# Mutating a nanobody against a DUF4258 protein

A loop proline, met by aromatic side chains from the binder, marked the site in this example. The target was a DUF4258 domain-containing protein from Ectothiorhodospiraceae, possibly a single domain of it, and the binder was a nanobody. All structures were computer models, and effects on binding were predicted from them rather than measured.

Target: MTKDGIGHPLGRGDATRLIHELARNADVTRIFSGHARQRMVERQVHADWVDQVLREGHVDQVRQENGSWRYRVVHVDPWGRTAVVTAIPDPLHLVIVTVTRSE

Starting nanobody: QVQLVESGGGLVQPGGSLRLSCAASGFTLSDFYSYWVRQAPGKGPEWLSHMNQDGTDIKYTDSVKGRFTISRDNAKNTLYLQMNSLKPDDTAVYYCVALDVSGPATFYWGQGTQVTVSS

Structure prediction before any mutation:
């Protein structure tokens, strides 16, 4: 299921669909930034929770930053709102740029 | 101060070979993820090949698998793309890209080198 080229920026809906597909594909490697790893420790966000956001959330923000297009995926549960910022350089890698949580 | 400079592009006949080089300065290339990306006229960028920091994860898109080889010489701080069995469809500007994940993820791009495959 590898496609040549991703035409960034994607609209929010197309980005949501792609991120859901990548999150469910075992051949896709997730690359966590140091910033994301630090925020996950600080906010006690487990990797399984990040996975849930990527599988079930929706993109609410599209920005170009630090040399790539970024897509913020948000998921709401009874205890709060979790956001995961992603970059998608290619169909085999999903970069986890940062993780935030709000109540 | 991070710089990536590509070289080795040019005009080549179908079936020919070229080796692209990407000289990195201002950082140690093996600390970053490395990519080769190409962009043909009127098309979106195609991320061709990936190498992680220690060289244990190397990937290619289907369009170049078996024909192109990514490699790195750490002593020279240089990334390479060996391109064999070139086709007219390989005509594009080729970019070296490095991803720094030590802080907020940052992609650094080179200026690109033109490859033209034509009879």
């Amino acid at each position: 299921m590898t496609k040549d080229g991703i035409g960034h920026p994607l609209g929010r809906g197309d980005a949501t669909r792609l991120i859901h597909e990548l999150a469910r594909n075992a051949d896709v490697t997730r690359i966590f930034s140091g910033h994301a790893r630090q925020r996950m420790v600080e906010r006690q966000v487990h990797a399984d929770w990040v996975d849930q956001v990527l599988r079930e959330g929706h993109v609410d923000q599209v920005r170009q930053e630090n040399g790539s297009w970024r897509y913020r995926v948000v998921h709401v549960d009874p205890w709060g709102r979790t956001a995961v910022v992603t970059a998608i350089p290619d169909p085999l890698h999903l970069v986890i740029v940062t993780v935030t949580r709000s109540e | 101060q991070v710089q990536l400079v590509e070289s080795g592009g040019g005009l080549v006949q179908p079936g020919g070979s070229l080796r692209l080089s990407c000289a990195a300065s201002g950082f140690t290339l093996s600390d970053f993820y490395s990519y080769w990306v190409r962009q043909a006229p009127g098309k979106g960028p195609e991320w061709l090949s990936h190498m992680n920091q220690d060289g244990t994860d190397i990937k290619y898109t289907d369009s170049v698998k078996g024909r192109f080889t990514i490699s790195r010489d750490n002593a020279k701080n240089t990334l390479y793309l060996q391109m064999n069995s070139l086709k007219p469809d390989d005509t594009a500007v080729y970019y070296c890209v490095a991803l720094d994940v030590s802080g907020p993820a940052t992609f650094y791009w080179g200026q690109g080198t033109q490859v033209t495959v034509s009879s």

Numbering runs sequentially along each chain, not by an antibody scheme. At the start, the nanobody's Tyr35, Trp47 and Phe107 touched that proline, the target's Pro89. Its third binding loop, CDR3, made backbone hydrogen bonds with the target's Ser33, Gly34, His35, Asn66 and Arg70. Each design below was made from the template, meaning the best nanobody so far, and compared with it. A mutation was carried forward only if it improved the prediction.

## 1. Gly103Thr

The backbone of Gly103, in CDR3, hydrogen-bonded to the target's Ser33 and His35. One would expect the threonine variant to bind far more weakly than the template. It could not be placed reliably on the target. A branched side chain probably obstructed the close approach that glycine allowed.

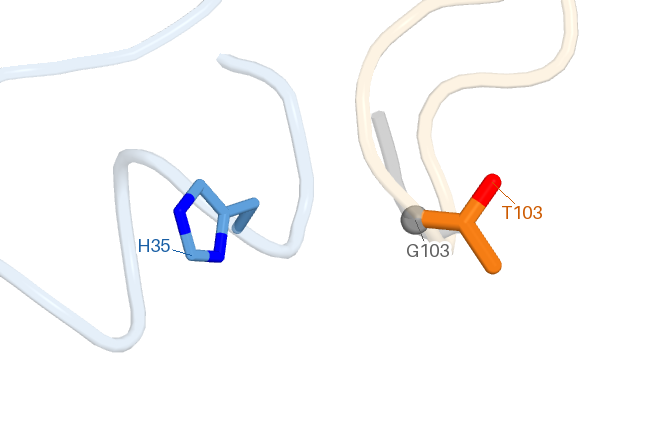
Gly103Thr near the target's His35, with the old side chain gray, the new one orange and target residues blue, as in all the close-ups. Each close-up shows one of several predicted models, with close polar atoms joined by dashes; the text follows the consensus of the predictions, so the two can differ.

## 2. Ala105His

Ala105, also in CDR3, lay against the target's Val97 and hydrogen-bonded through its backbone to the target's Arg70. Histidine was judged destabilizing for predicted binding. The modelled arrangement was uncertain, but an imidazole ring may have been too bulky for a space that suited a methyl group.

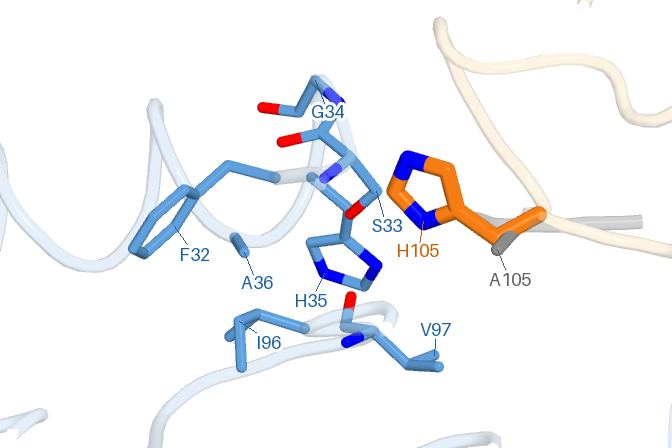
Ala105His laid onto the template's pose, near the target's Ser33, His35 and Val97.

## 3. Ala105Tyr

Tyrosine next replaced the same alanine beside the target's Val97. As for this mutation, the nanobody ended up binding worse in the prediction. No dependable pose emerged, and the failure of another ring again suggested limited room.

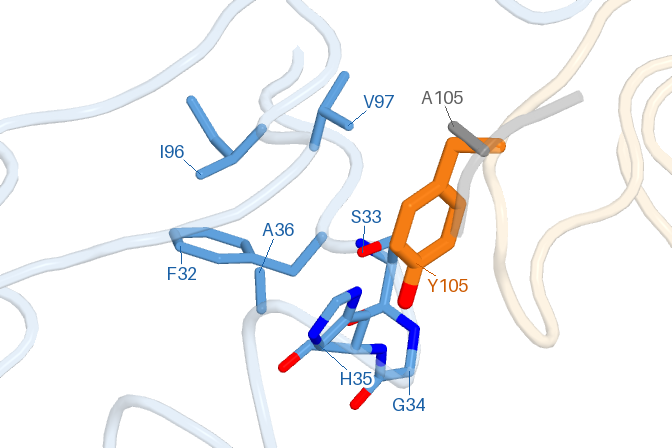
Ala105Tyr laid onto the template's pose, near the target's Ser33, His35 and Val97.

## 4. Ala105Pro

Proline altered the backbone with which Ala105 bonded to the target's Arg70. One would expect this variant to bind much more weakly than the template. Its position on the target was unresolved. Proline is compact but rigid, and directly after the nanobody's Pro104 it may have distorted the loop. The position seemed to need both small size and an unconstrained backbone.

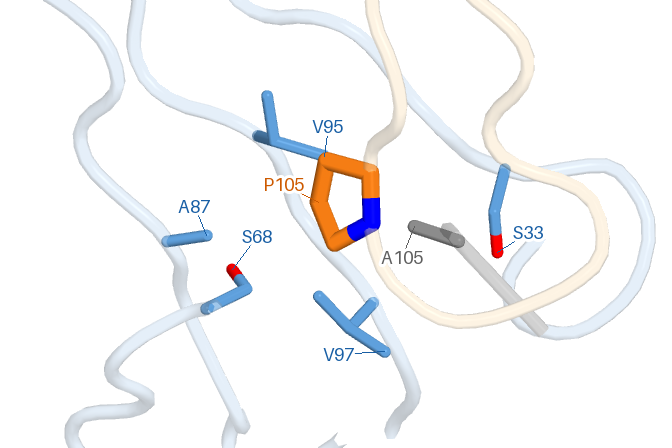
Ala105Pro with the target's Ser33, Ala87, Val95 and Val97.

## 5. Tyr35Val

Tyr35, assigned here to CDR1, rested against the target's Pro89. The predicted verdict on valine was roughly neutral for binding, and the template was kept. Valine made no lasting contact and the nanobody shifted: its Trp47 reached the target's His93, while its Glu46 and Lys59 left the target's Asp4 and Leu92, respectively. The tyrosine ring appeared dispensable, although relief of the Glu46–Asp4 charge repulsion might have offset its loss.

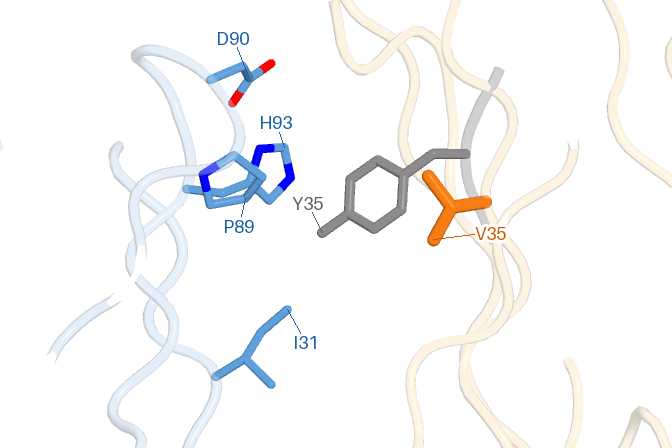
Tyr35Val with the target's Ile31, Pro89, Asp90 and His93.

## 6. Phe107Tyr

Phe107, in CDR3, nestled against the target's Gly67, Ser68 and Pro89 and shared a backbone hydrogen bond with its Asn66. With tyrosine there, the nanobody ended up with far worse predicted binding. The complex could not be modelled with confidence. The added hydroxyl may have lacked room or a hydrogen-bonding partner.

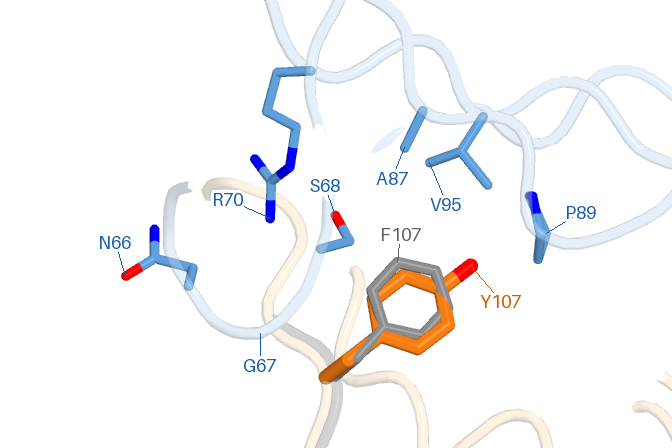
Phe107Tyr laid onto the template's pose, near the target's Gly67, Ser68, Ala87 and Pro89.

## 7. Val101Thr

Val101, in CDR3, made a backbone-to-backbone hydrogen bond with the target's Gly34. One would expect the threonine variant to bind more weakly than the template. The bond survived, and threonine also touched the target's Ile31. Since the two side chains are similar in shape, placing a hydroxyl near nonpolar isoleucine was a plausible cost.

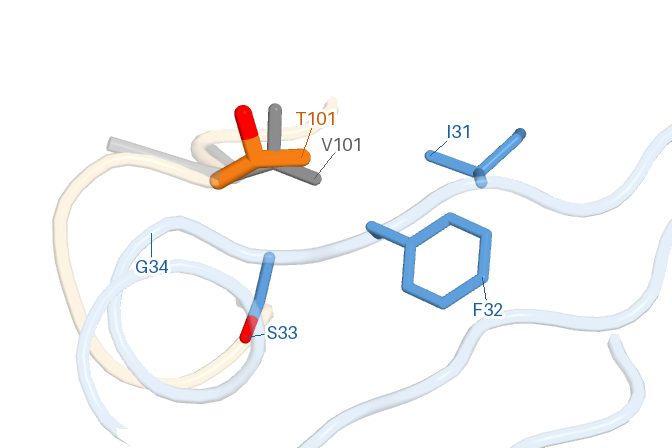
Val101Thr with the target's Ile31, Phe32, Ser33 and Gly34.

## 8. Leu99Ser

Leu99, in CDR3, only grazed the target's Val95. Serine was predicted to be destabilizing for binding, and it left the binding arrangement in doubt. So faint a contact hardly explains the loss; leucine may instead have supported the loop's shape.

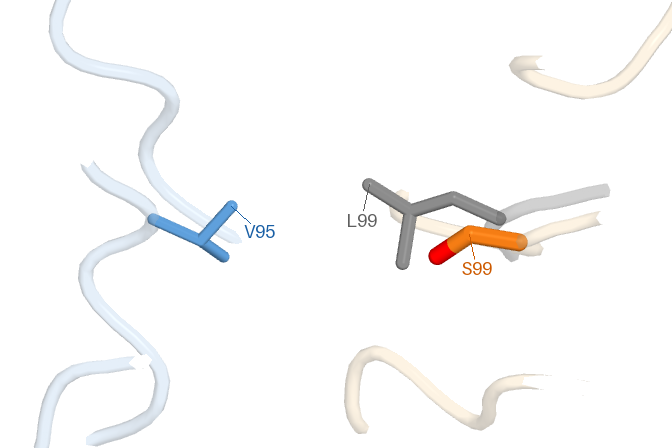
Leu99Ser near the target's Val95.

## 9. Phe107Leu

Leucine replaced the ring that met the target's Gly67, Ser68 and Pro89. As for predicted binding, the nanobody ended up far worse off. No trustworthy pose was found. Leucine is also hydrophobic, so the size and flatness of phenylalanine probably mattered too.

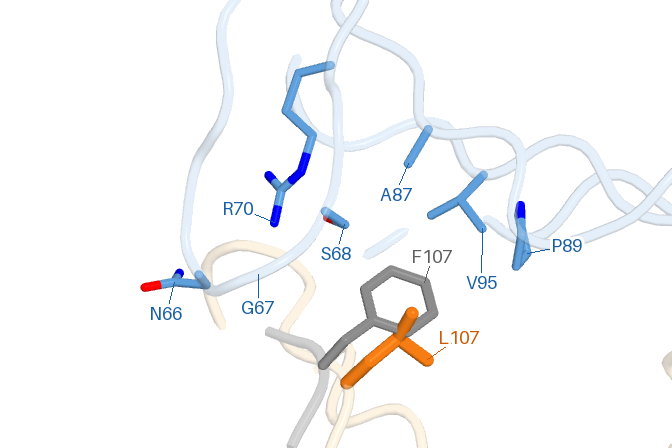
Phe107Leu with the target's Asn66, Gly67, Ser68 and Pro89.

## 10. Phe32Ala

The nanobody's Phe32, in CDR1, had no consistent contact with the target. One would expect the alanine variant to bind more tightly, and it became the new template. Alanine made no regular contact either, so direct interactions did not explain the gain. Removing the ring may have let the binding loops settle differently.

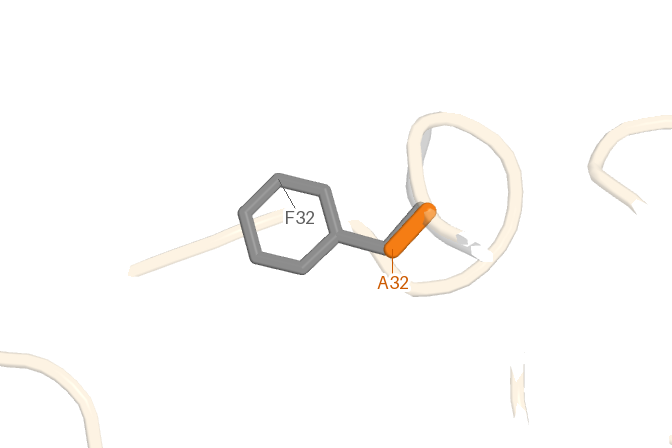
Phe32Ala, with no target residue near enough to be drawn.

## 11. Phe107Leu

On the Ala32 template, Phe107 still lay against the target's Gly67, Ser68 and Pro89. Leucine was judged destabilizing for predicted binding. It kept the backbone bond to Asn66 and the contact with Pro89, but lost Gly67 and Ser68. Elsewhere, the nanobody's Tyr35 replaced its His50 in hydrogen-bonding to the target's His93, and its Trp47 touched the target's Asp90. These adjustments apparently could not make up for covering less of the patch.

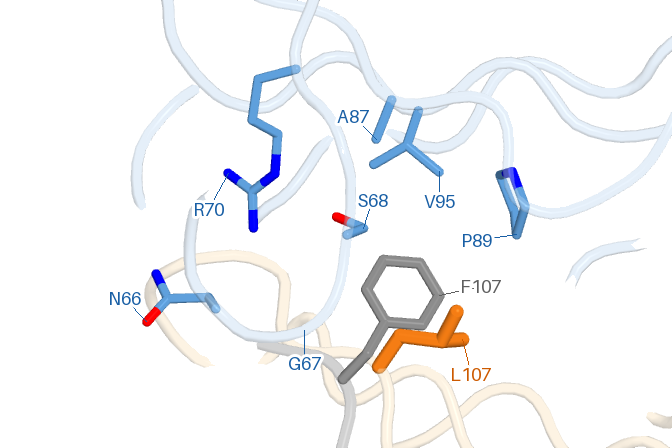
Phe107Leu on the Ala32 template, with the target's Asn66, Gly67, Ser68 and Pro89.

## 12. Ser102Glu

Ser102, in CDR3, just brushed the target's Gly34. With glutamate in its place, the nanobody ended up binding worse in the prediction. The new side chain found no steady partner on the target, and the contacts left the cause unclear.

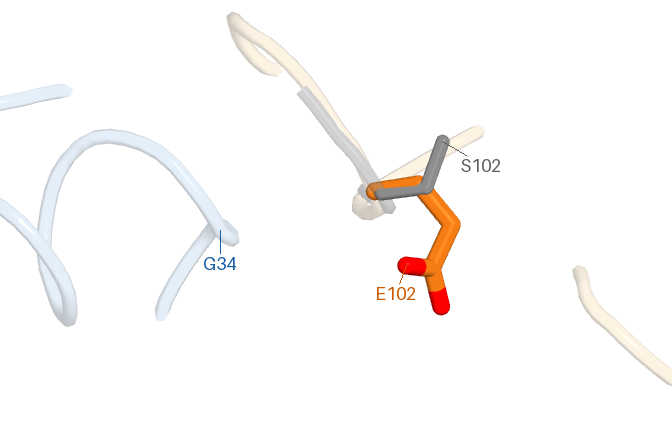
Ser102Glu near the target's Gly34.

## 13. Tyr33Met

Tyr33, in CDR1, leaned on the target's Ile31. One would expect the methionine variant to bind more weakly than the template. Methionine kept that contact and also reached the target's His93. Touching more residues did not help, perhaps because a flexible chain fitted Ile31 less firmly than a rigid ring.

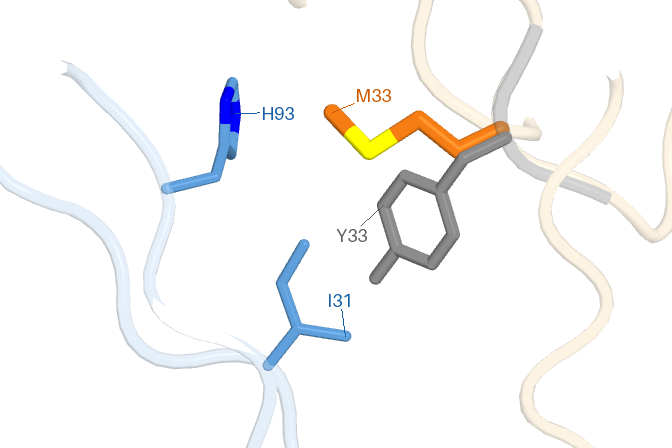
Tyr33Met with the target's Ile31 and His93.

## 14. Phe107Tyr

Tyrosine was now tried on the Ala32 template, replacing the ring beside the target's Gly67, Ser68 and Pro89. The predicted verdict was strongly destabilizing for binding. Once more the pose was unreliable, suggesting that the hydroxyl was poorly accommodated on either template.

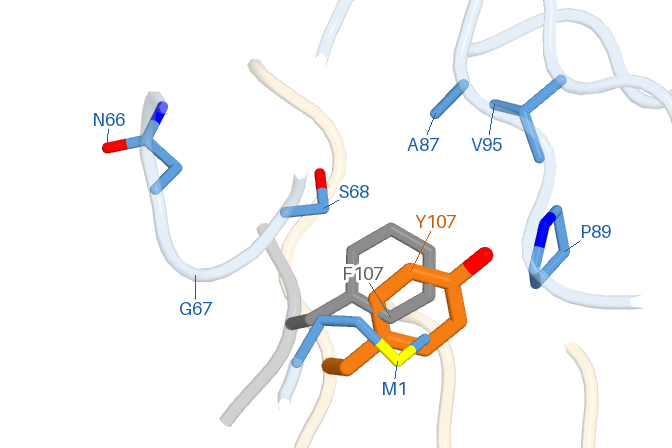
Phe107Tyr on the Ala32 template, with the target's Gly67, Ser68, Ala87 and Pro89.

## 15. Phe107Glu

Glutamate put a negative charge where Phe107 had met the target's Gly67, Ser68 and Pro89. The nanobody ended up with much worse predicted binding and no settled placement. A carboxylate is costly to remove from water, and it probably could not reproduce the ring's nonpolar fit.

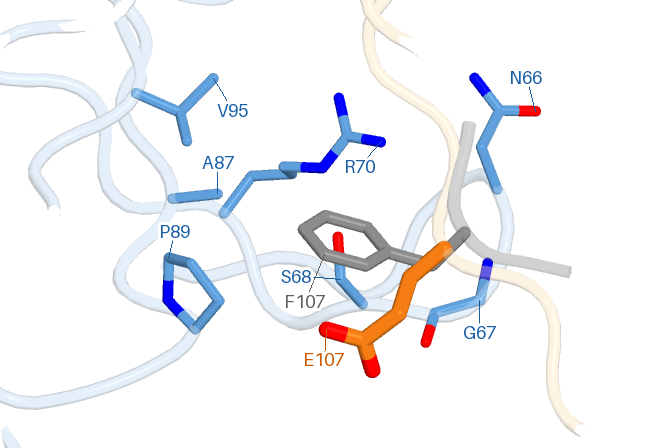
Phe107Glu with the target's Gly67, Ser68, Arg70 and Pro89.

## 16. Gly103Asp

In this template, Gly103 hydrogen-bonded to the backbone of the target's Gly34 and His35. One would expect the aspartate variant to bind far more weakly. The modelling gave no convincing complex. As with threonine, a side chain probably interfered where the two backbones met.

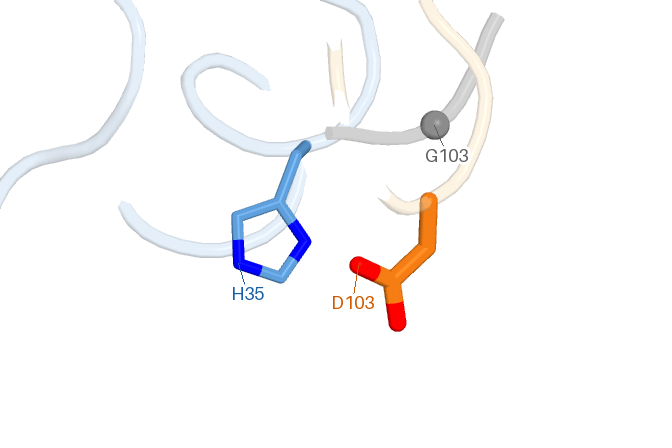
Gly103Asp near the target's His35.

## 17. Tyr35Arg

Arginine replaced the tyrosine that rested against the target's Pro89. It was predicted to be strongly stabilizing for binding, and this design became the template. Arg35 still touched Pro89, but also hydrogen-bonded to its backbone and formed a salt bridge with the target's Asp90. The nanobody's Trp47 moved from Pro89 to the target's Asp90, Pro91 and Leu92. Arginine's reach and positive charge likely engaged polar groups that tyrosine and valine had left unused.

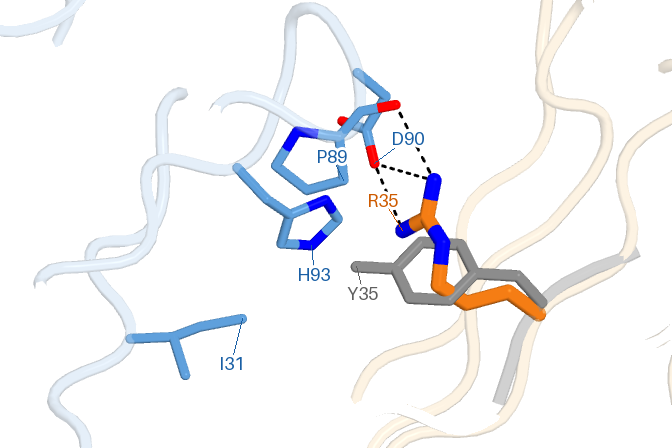
Tyr35Arg with the target's Ile31, Pro89, Asp90 and His93.

## 18. Gly103Ala

On the Ala32/Arg35 template, the backbone of Gly103 bonded to the target's Ser33, Gly34 and His35. As for adding a methyl group, the nanobody ended up binding worse in the prediction. Alanine touched His35, but the hydrogen bonds were gone. Even this small side chain seemed to hold the chains apart or disfavor a bend open to glycine.

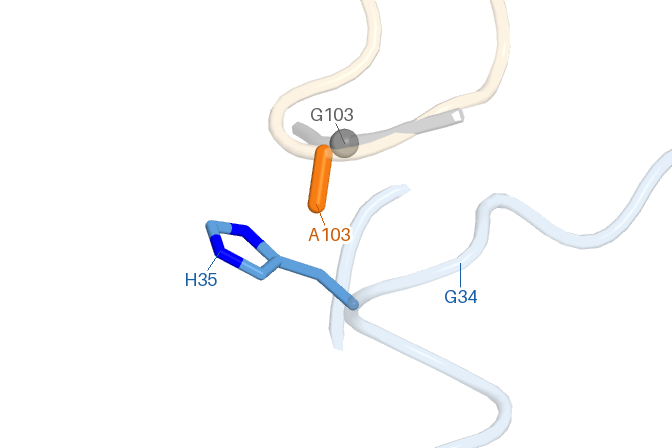
Gly103Ala with the target's Gly34 and His35.

## The resulting nanobody

The best design overall was Phe32Ala/Tyr35Arg, from design 17. It was predicted to bind far better than the starting nanobody, and its interface was modelled with confidence.

Final nanobody: QVQLVESGGGLVQPGGSLRLSCAASGFTLSDAYSRWVRQAPGKGPEWLSHMNQDGTDIKYTDSVKGRFTISRDNAKNTLYLQMNSLKPDDTAVYYCVALDVSGPATFYWGQGTQVTVSS

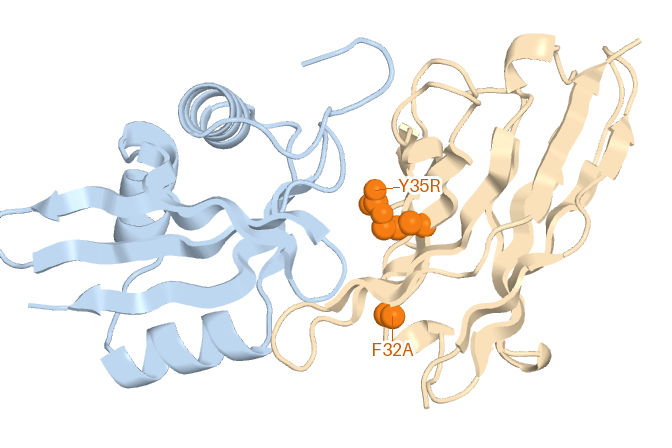
The whole final complex, with the target pale blue, the nanobody pale orange and the side chains that differ from the start as orange spheres.

## What the target wants from a binder

The predictions favored a long, positively charged side chain at binder position 35, where arginine engaged the target's Pro89 backbone and Asp90, with the binder's Trp47 alongside. They favored phenylalanine at binder position 107, against the target's Gly67, Ser68, Ala87 and Pro89; a hydroxyl, a smaller aliphatic group and a negative charge were all unfavorable there.

Where CDR3 bonded through its backbone, the predictions favored small residues: glycine at 103, against the target's Ser33 to His35, and alanine at 105, beside the target's Arg70 and Val97. The changes to avoid were any of the side chains tried at 103, and aromatic rings or proline at 105.

On thinner evidence, the models also preferred the binder's Tyr33 to methionine, Leu99 and Val101 to small polar residues, and Ser102 to glutamate. At binder position 32 they favored alanine over phenylalanine, although neither made steady contact with the target.